A binder for this site on the YkgJ family cysteine cluster protein from Chloroflexota faces a mixed chemical problem. The surface is mostly helical, and its nonpolar side chains, which favor burial, lie among charged ones, mainly acidic, which are costly to strip of water.

The target: MMAATPDLITDLETIKRLATARRDEFEVMRYMLELNDDLSDAEIDRMVEDVAQPVIAAIDCTTCANCCRSLDVYLTPEDAERLASGIHVPVEALLDAVIDREAAEAEGEWGRFRAKPCAFLRGKLCSVYAYRPESCRTYPVFTPDFRWTLEDTIEGAAICPIIYNVLDRLVPLVDRL

The starting minibinder, 63 residues long: NNMTFTELDQEVSDFLSDPKELQRRIRKKKKEGEFPGMFKTPEGIKEVLKTVLAELKEEKANQ

Here is the predicted structure of the unmutated complex.
Amino acid sequence: MMAATPDLITDLETIKRLATARRDEFEVMRYMLELNDDLSDAEIDRMVEDVAQPVIAAIDCTTCANCCRSLDVYLTPEDAERLASGIHVPVEALLDAVIDREAAEAEGEWGRFRAKPCAFLRGKLCSVYAYRPESCRTYPVFTPDFRWTLEDTIEGAAICPIIYNVLDRLVPLVDRL
Amino acid sequence: NNMTFTELDQEVSDFLSDPKELQRRIRKKKKEGEFPGMFKTPEGIKEVLKTVLAELKEEKANQ
């Protein structure tokens, strides 16, 4: 049984408000980490993993699903093949119905789901969970290379309680470096 | 200036096609002893960004 962390904030309206108000604070943290010459990328990643593990363990994504409602989901050809195979349709059917290649290519990506909320979301659960794109399987991703990907991670702080609480806990640690 | 840190960061990023170029410029200033002690505070980093933005605007005006 995972112990609850009493300081975690999981209310979606609250994290949206707090992350928005604290955007500058998180961006400054990003610069401080990127300019830090005393710690290696691996040492920074380890610090981040130590903070993130208890937060990830304490927050149940099946009670939230806000990323499925809110995020653009990018995927590879391999993701599309796995999904198509898993739900027993030709990959062309996915390309026609749910995958936007043109919008993704404009951003340098192979594919993106057309719909937000995600077309596979049923209530708070993914109807294709076992065959999710890799980005969905691993979200939120903090490592490797946390400091070089933090710009993208900050964008998620207003959406994902895991991201918000991890960034909130990192600020005082980074300030002490 | 009344810009937020995020607005300032965005404006600098819009000038640069390589996301690493901002870091190279700031690291060069740090190595050359510019802005001593300012790289460890939010206010200091904001002042460094304002300086980089002014330099970028001047560089573009001279093209």
């Amino acid at each position: 049984m995972m112990a609850a962390t009493p300081d975690l904030i999981t209310d979606l309206e609250t994290i949206k408000r707090l992350a928005t108000a604290r955007r500058d604070e998180f961006e400054v943290m990003r610069y401080m980490l990127e300019l830090n010459d005393d710690l290696s990328d691996a040492e920074i990643d380890r610090m981040v993993e130590d903070v993130a593990q208890p937060v990830i363990a304490a927050i149940d994504c099946t009670t939230c699903a806000n990323c499925c409602r809110s995020l653009d989901v990018y995927l590879t050809p391999e993701d599309a093949e796995r999904l198509a195979s898993g739900i027993h349709v030709p990959v062309e059917a996915l390309l026609d119905a749910v995958i936007d290649r043109e919008a993704a290519e404009a951003e340098g990506e192979w594919g993106r789901f057309r719909a937000k909320p995600c077309a596979f979301l049923r209530g708070k659960l993914c109807s294709v969970y076992a065959y999710r794109p890799e980005s969905c399987r691993t979200y939120p991703v903090f490592t490797p290379d946390f400091r070089w990907t933090l710009e993208d991670t900050i964008e998620g702080a207003a959406i994902c309680p895991i991201i918000y609480n991890v960034l909130d806990r990192l600020v005082p640690l980074v300030d002490r470096l | 200036n009344n810009m937020t840190f995020t607005e300032l960061d965005q404006e600098v990023s819009d000038f640069l096609s390589d996301p690493k170029e901002l870091q190279r410029r700031i690291r060069k200033k740090k190595k050359e002893g510019e802005f001593p002690g300012m790289f460890k505070t939010p206010e200091g980093i904001k002042e460094v960004l304002k300086t980089v933005l002014a330099e970028l605007k001047e560089e573009k005006a001279n093209q």

Every structure and outcome here comes from computation, with nothing measured at the bench. Each mutant is compared with the incumbent, the best design so far. Substitutions are in the binder, and target residues are always identified as such.

## K20S and I26L

Are K20S and I26L, both in helix 2, a gain, a loss or a wash? A predicted wash. Neither design settles into a reliable pose, so no contacts explain the result. The start remains the incumbent.

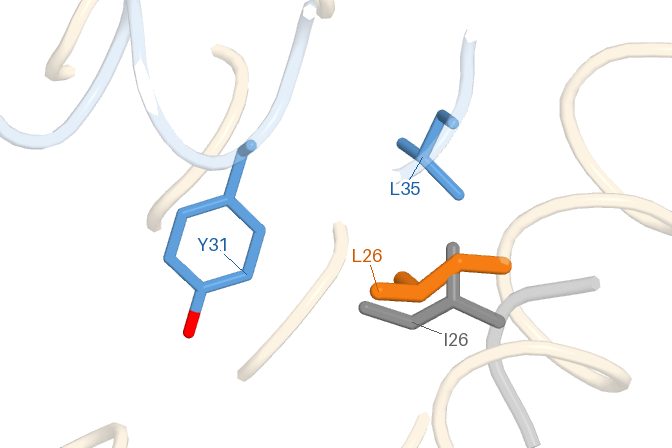
I26L near target Tyr31 and Leu35, with the old side chain gray, the new one orange and target residues blue. Only one of the repeated predictions is pictured each time, with dashes for its possible hydrogen bonds; some don't hold up in repeat predictions, and the text doesn't count them.

## K20D and R27M

Do K20D and R27M leave binding increased, decreased or unchanged? About unchanged, as modelled. Removing two positive charges from helix 2 leaves the binder's placement uncertain, and the start stays.

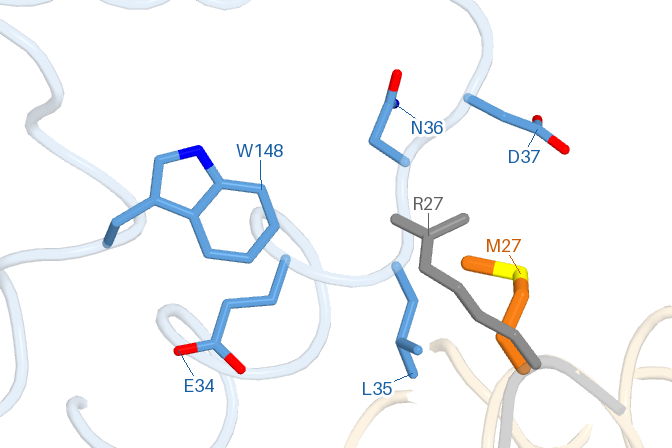
R27M near target Glu34, Leu35 and Asp37.

## V12I and I45M

Would adopting V12I and I45M improve the design? Yes, a large predicted improvement. A credible pose appears, with Met45 in helix 3 lying against target Tyr31, plausibly because its flexible side chain fits the ring. Ile12 in helix 1 makes no consistent target contact but might help the fold, so neither earns sole credit. Both are carried forward.

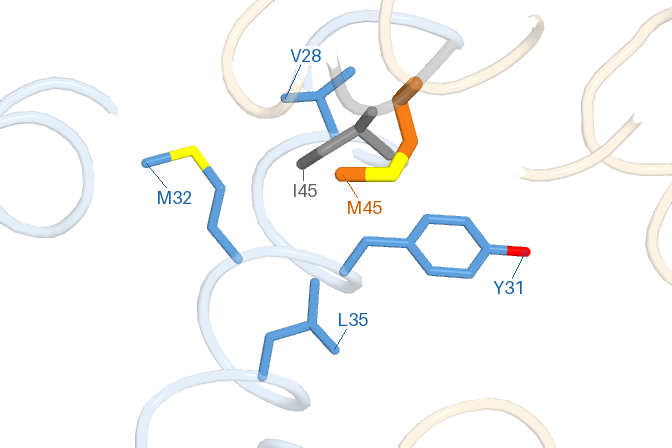
I45M near target Val28, Tyr31, Met32 and Leu35.

## T6D and P42Y

Does the mutant with T6D and P42Y gain or lose affinity? It is predicted to lose heavily. The incumbent's Thr6 hydrogen-bonds to target Arg23, and Pro42 in helix 3 rests on target Asp24 and Val28. The mutant has no dependable pose. Added negative charge may be unwelcome, or tyrosine too bulky.

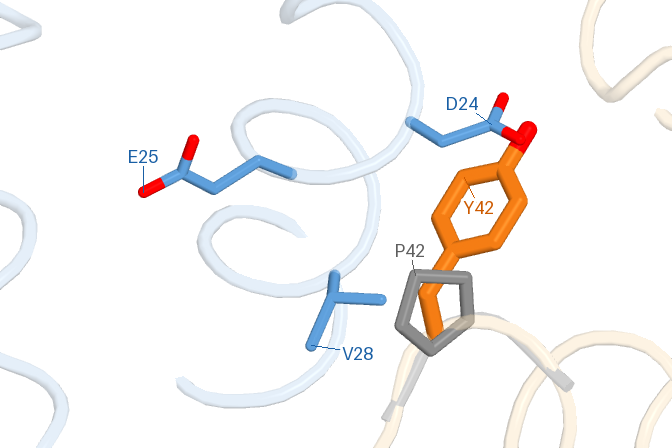
P42Y laid onto the incumbent's pose, near target Asp24, Glu25 and Val28.

## F5W and K46A

Gain, loss or wash for F5W with K46A? A large computed loss. In helix 1, Trp5 keeps most of Phe5's packing and adds a backbone hydrogen bond to target Asp24, but leaves target Glu27. Ala46 cannot replace Lys46's salt bridge to target Asp24. Although Met45 gains target Met32, Arg27, Lys31 and Lys40 all lose contacts, suggesting a wider disturbance.

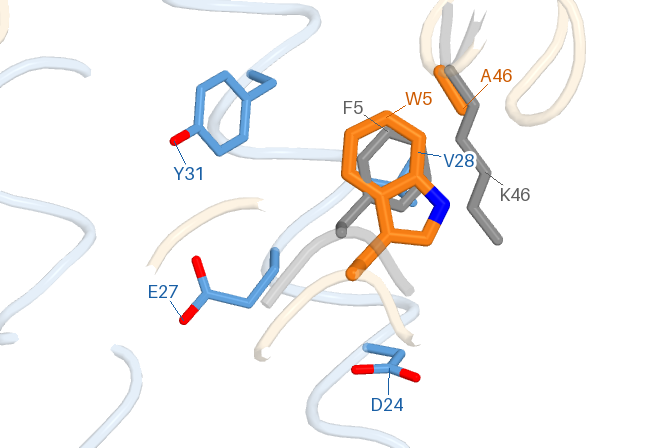
F5W and K46A near target Asp24, Glu27, Val28 and Tyr31, with the old binder laid onto the new pose.

## F5Y and F39M

Does binding rise, fall or hold with F5Y and F39M? Predicted binding falls sharply, and the pose becomes uncertain. Phe5 lies against target Asp24, Glu27, Val28 and Tyr31, whereas loop residue Phe39 only grazes the target. Burying a new hydroxyl could be costly, though the loop change may also matter.

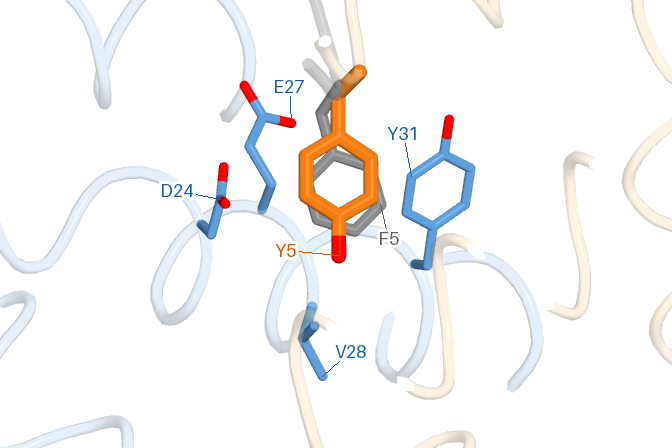
F5Y near target Asp24, Glu27, Val28 and Tyr31.

## F39P and P42K

Would F39P and P42K improve on the incumbent? No, they are a major modelled setback, leaving no trustworthy pose. Proline restricts the backbone, so adding one to the loop and removing one from helix 3 may reshape the stretch that meets target Asp24 and Val28.

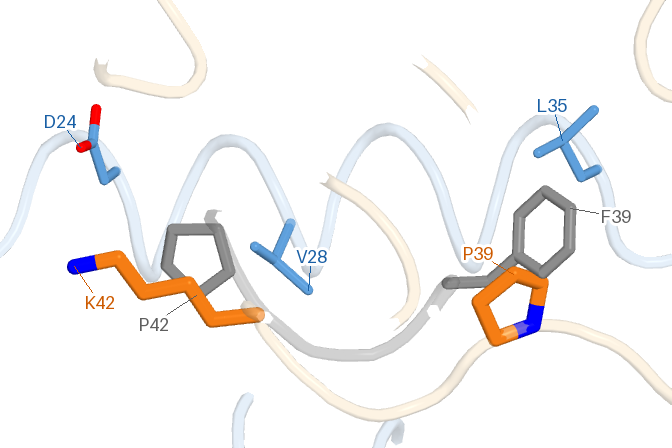
P42K and F39P near target Asp24, Val28 and Leu35.

## F5K and I26Y

Is affinity gained or lost with F5K and I26Y? Much is lost in the prediction, along with any clear pose. Lysine puts a charge where Phe5 meets target Val28 and Tyr31, and tyrosine may crowd the spot where Ile26 touches target Leu35.

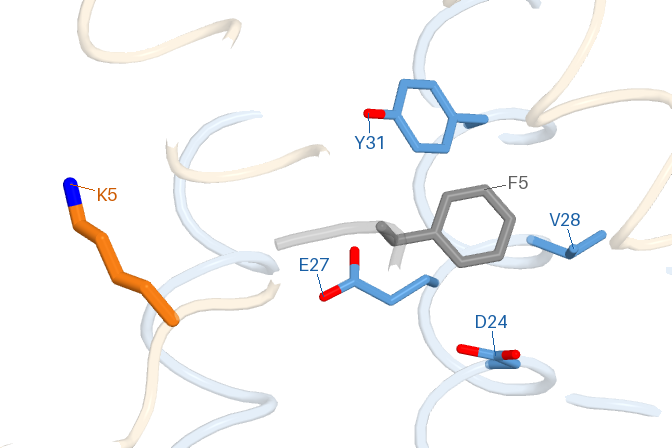
F5K laid onto the incumbent's pose, near target Asp24, Glu27, Val28 and Tyr31.

## F5L and T6K

Do F5L and T6K make a gain, a loss or a wash? A predicted gain. Lys6 gives up threonine's hydrogen bond to target Arg23 and forms salt bridges with target Glu151 and Glu155, which may outweigh repulsion from that arginine. Leu5 loses target Val28 and Tyr31 but retains target Asp24 and Glu27, adding a backbone hydrogen bond to the aspartate. Elsewhere, Ile26 reaches target Tyr31 and Lys20 leaves target Trp148. This mutant becomes the incumbent.

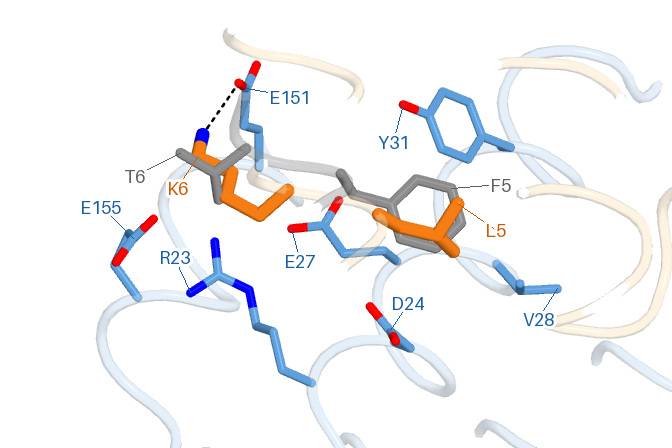
F5L and T6K near target Arg23, Asp24, Glu27, Glu151 and Glu155.

## D9W and F39W

Is binding stronger, weaker or unchanged with D9W and F39W? Far weaker, as computed, with no settled pose. Asp9 in helix 1 forms a salt bridge with target Arg30 and a hydrogen bond to target Tyr31. Losing these seems a likelier cause than replacing Phe39's faint contacts, even though Asp9 sits near the like-charged target Glu151.

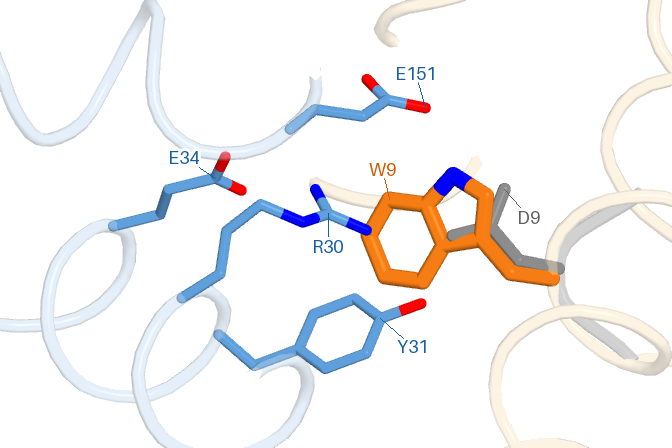
D9W laid onto the incumbent's pose, near target Arg30, Tyr31 and Glu151.

## K40A and P42M

Would switching to K40A and P42M help? No, predicted binding suffers badly, and the binder cannot be placed reliably. Loop residue Lys40 lies along target Met32 and hydrogen-bonds to the backbone of target Asp175, both probably beyond alanine's reach. Pro42 is also replaced, so the cause is unresolved.

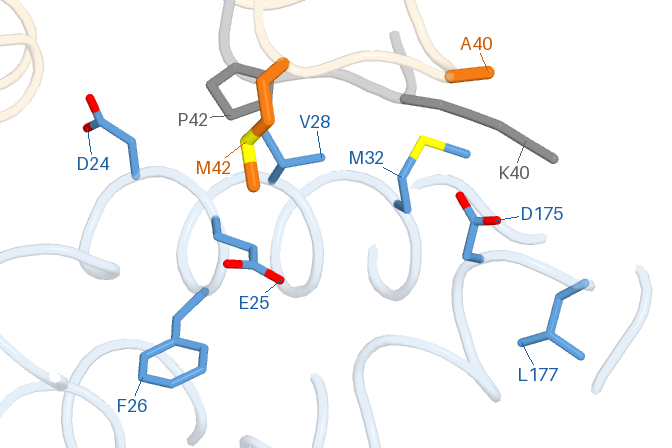
P42M and K40A laid onto the incumbent's pose, near target Asp24, Val28, Met32 and Asp175.

## K6Q and R27S

Does affinity grow or shrink with K6Q and R27S? It is expected to shrink. Gln6 offers a hydrogen bond to target Glu155 in place of lysine's salt bridges. Arg27 in helix 2 bonds to the backbone of target Glu34, covers target Leu35 and pairs with target Asp37, while Ser27 merely brushes the leucine. Lys31 picks up the aspartate, apparently without making up the difference.

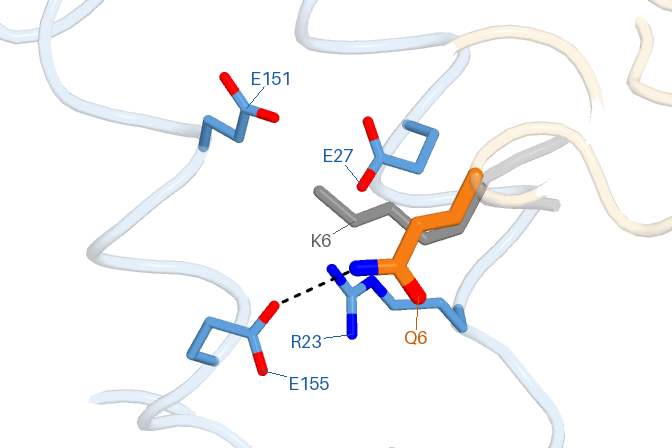
K6Q near target Arg23, Glu151 and Glu155.

## T4N and R27V

Is T4N with R27V a gain, a loss or a wash? A large predicted loss. Loop position 4 only skims target Asp24 in either design. Val27 still meets target Leu35 but lacks arginine's hydrogen bond and salt bridge, suggesting that nonpolar contact alone is insufficient here.

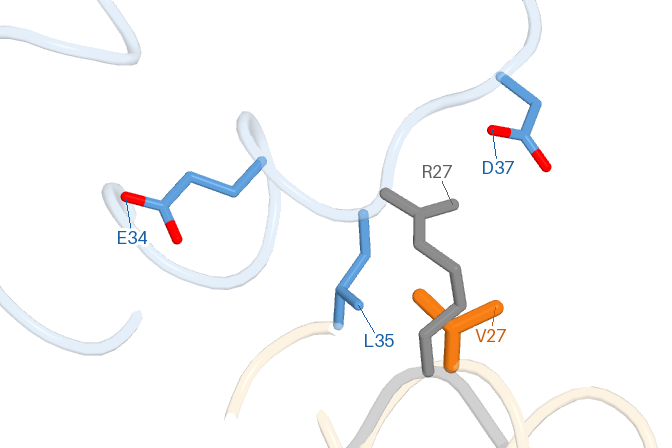
R27V near target Glu34, Leu35 and Asp37.

## Q23L and F39W

Do Q23L and F39W increase binding, decrease it or leave it alone? They increase modelled binding. In helix 2, Leu23 gives up glutamine's hydrogen bond to the backbone of target Glu34 and nestles against target Glu34, Leu35 and Trp148. Trp39 also reaches target Leu35, and Lys31 pairs with target Asp37. Better burial of that leucine may explain the gain, and both substitutions are carried forward. Success with F39W here also points to D9W as the likelier problem in their earlier pairing.

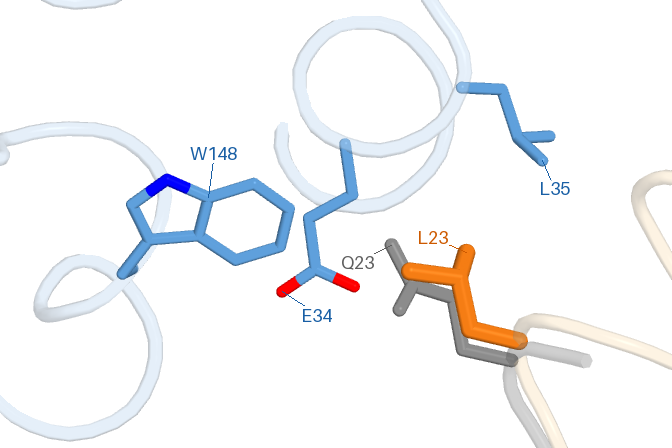
Q23L near target Glu34, Leu35 and Trp148.

## K6T and W39I

Would K6T and W39I make a better design? No, a severe predicted setback. Thr6 hydrogen-bonds to target Asp24 but forfeits the salt bridge to target Glu151. The smaller Ile39 still touches target Leu35. Leu5 and Met45 gain packing while Ile26 loses target Tyr31. Lost charge, reduced bulk or the shifted fit could each contribute.

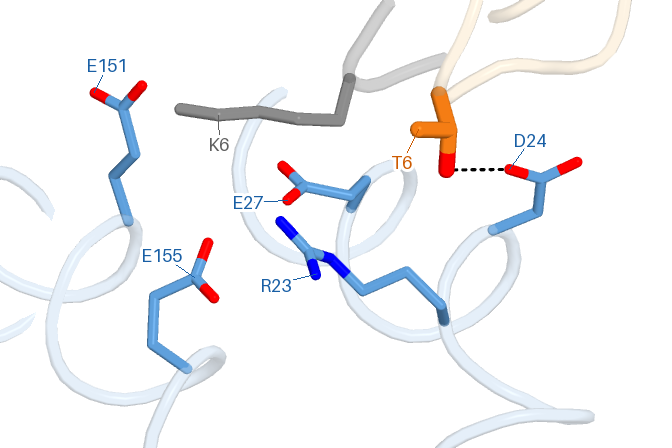
K6T near target Arg23, Asp24 and Glu151.

## K6H and I26L

Does the mutant with K6H and I26L gain or lose affinity? Neither, to judge by the prediction, so the incumbent stays. Leu26 preserves isoleucine's contacts with target Tyr31 and Leu35. His6 rests on target Arg23 and hydrogen-bonds to it, perhaps offsetting the salt bridges lost at binder positions 6 and 31.

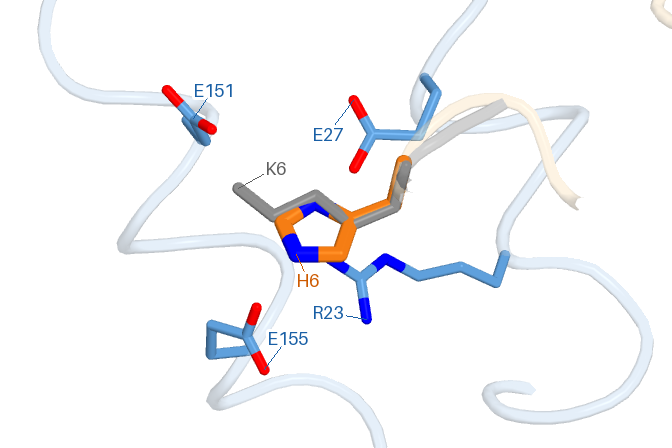
K6H near target Arg23, Glu151 and Glu155.

## What this target wants

The best design carries F5L, T6K, V12I, Q23L, F39W and I45M, and ranks far above the start with a confidently predicted interface: NNMTLKELDQEISDFLSDPKELLRRIRKKKKEGEFPGMWKTPEGMKEVLKTVLAELKEEKANQ

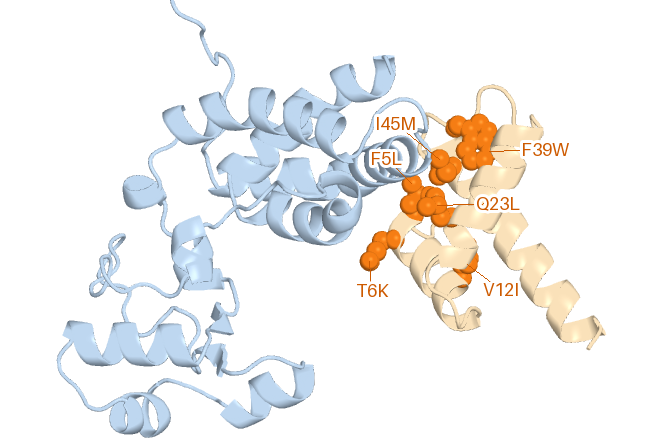
The final complex, with the target pale blue, the binder pale orange and side chains that differ from the start as orange spheres.

The predictions favor nonpolar cover for target Tyr31 and Leu35, supplied by binder Leu23, Ile26, Trp39, Met45 and Leu49. Leucine also appears acceptable at position 26. Leu5 and the compact Pro42 fit against target Asp24 and its neighbors.

Around that core, they favor complementary charges: Asp9 for target Arg30, Arg27 and Lys31 for target Asp37, and Lys46 for target Asp24. Lys40 contributes a long side chain that reaches the target backbone. Position 6 suits lysine, paired with target Glu151, or histidine, bonded to target Arg23.

They disfavor mutants that replace Pro42, shorten Arg27, Lys40 or Lys46 in an established interface, put tryptophan at position 9 or tyrosine at 26, or place tryptophan, tyrosine or lysine at 5. Because the substitutions all come in pairs, each preference at a single position remains an inference.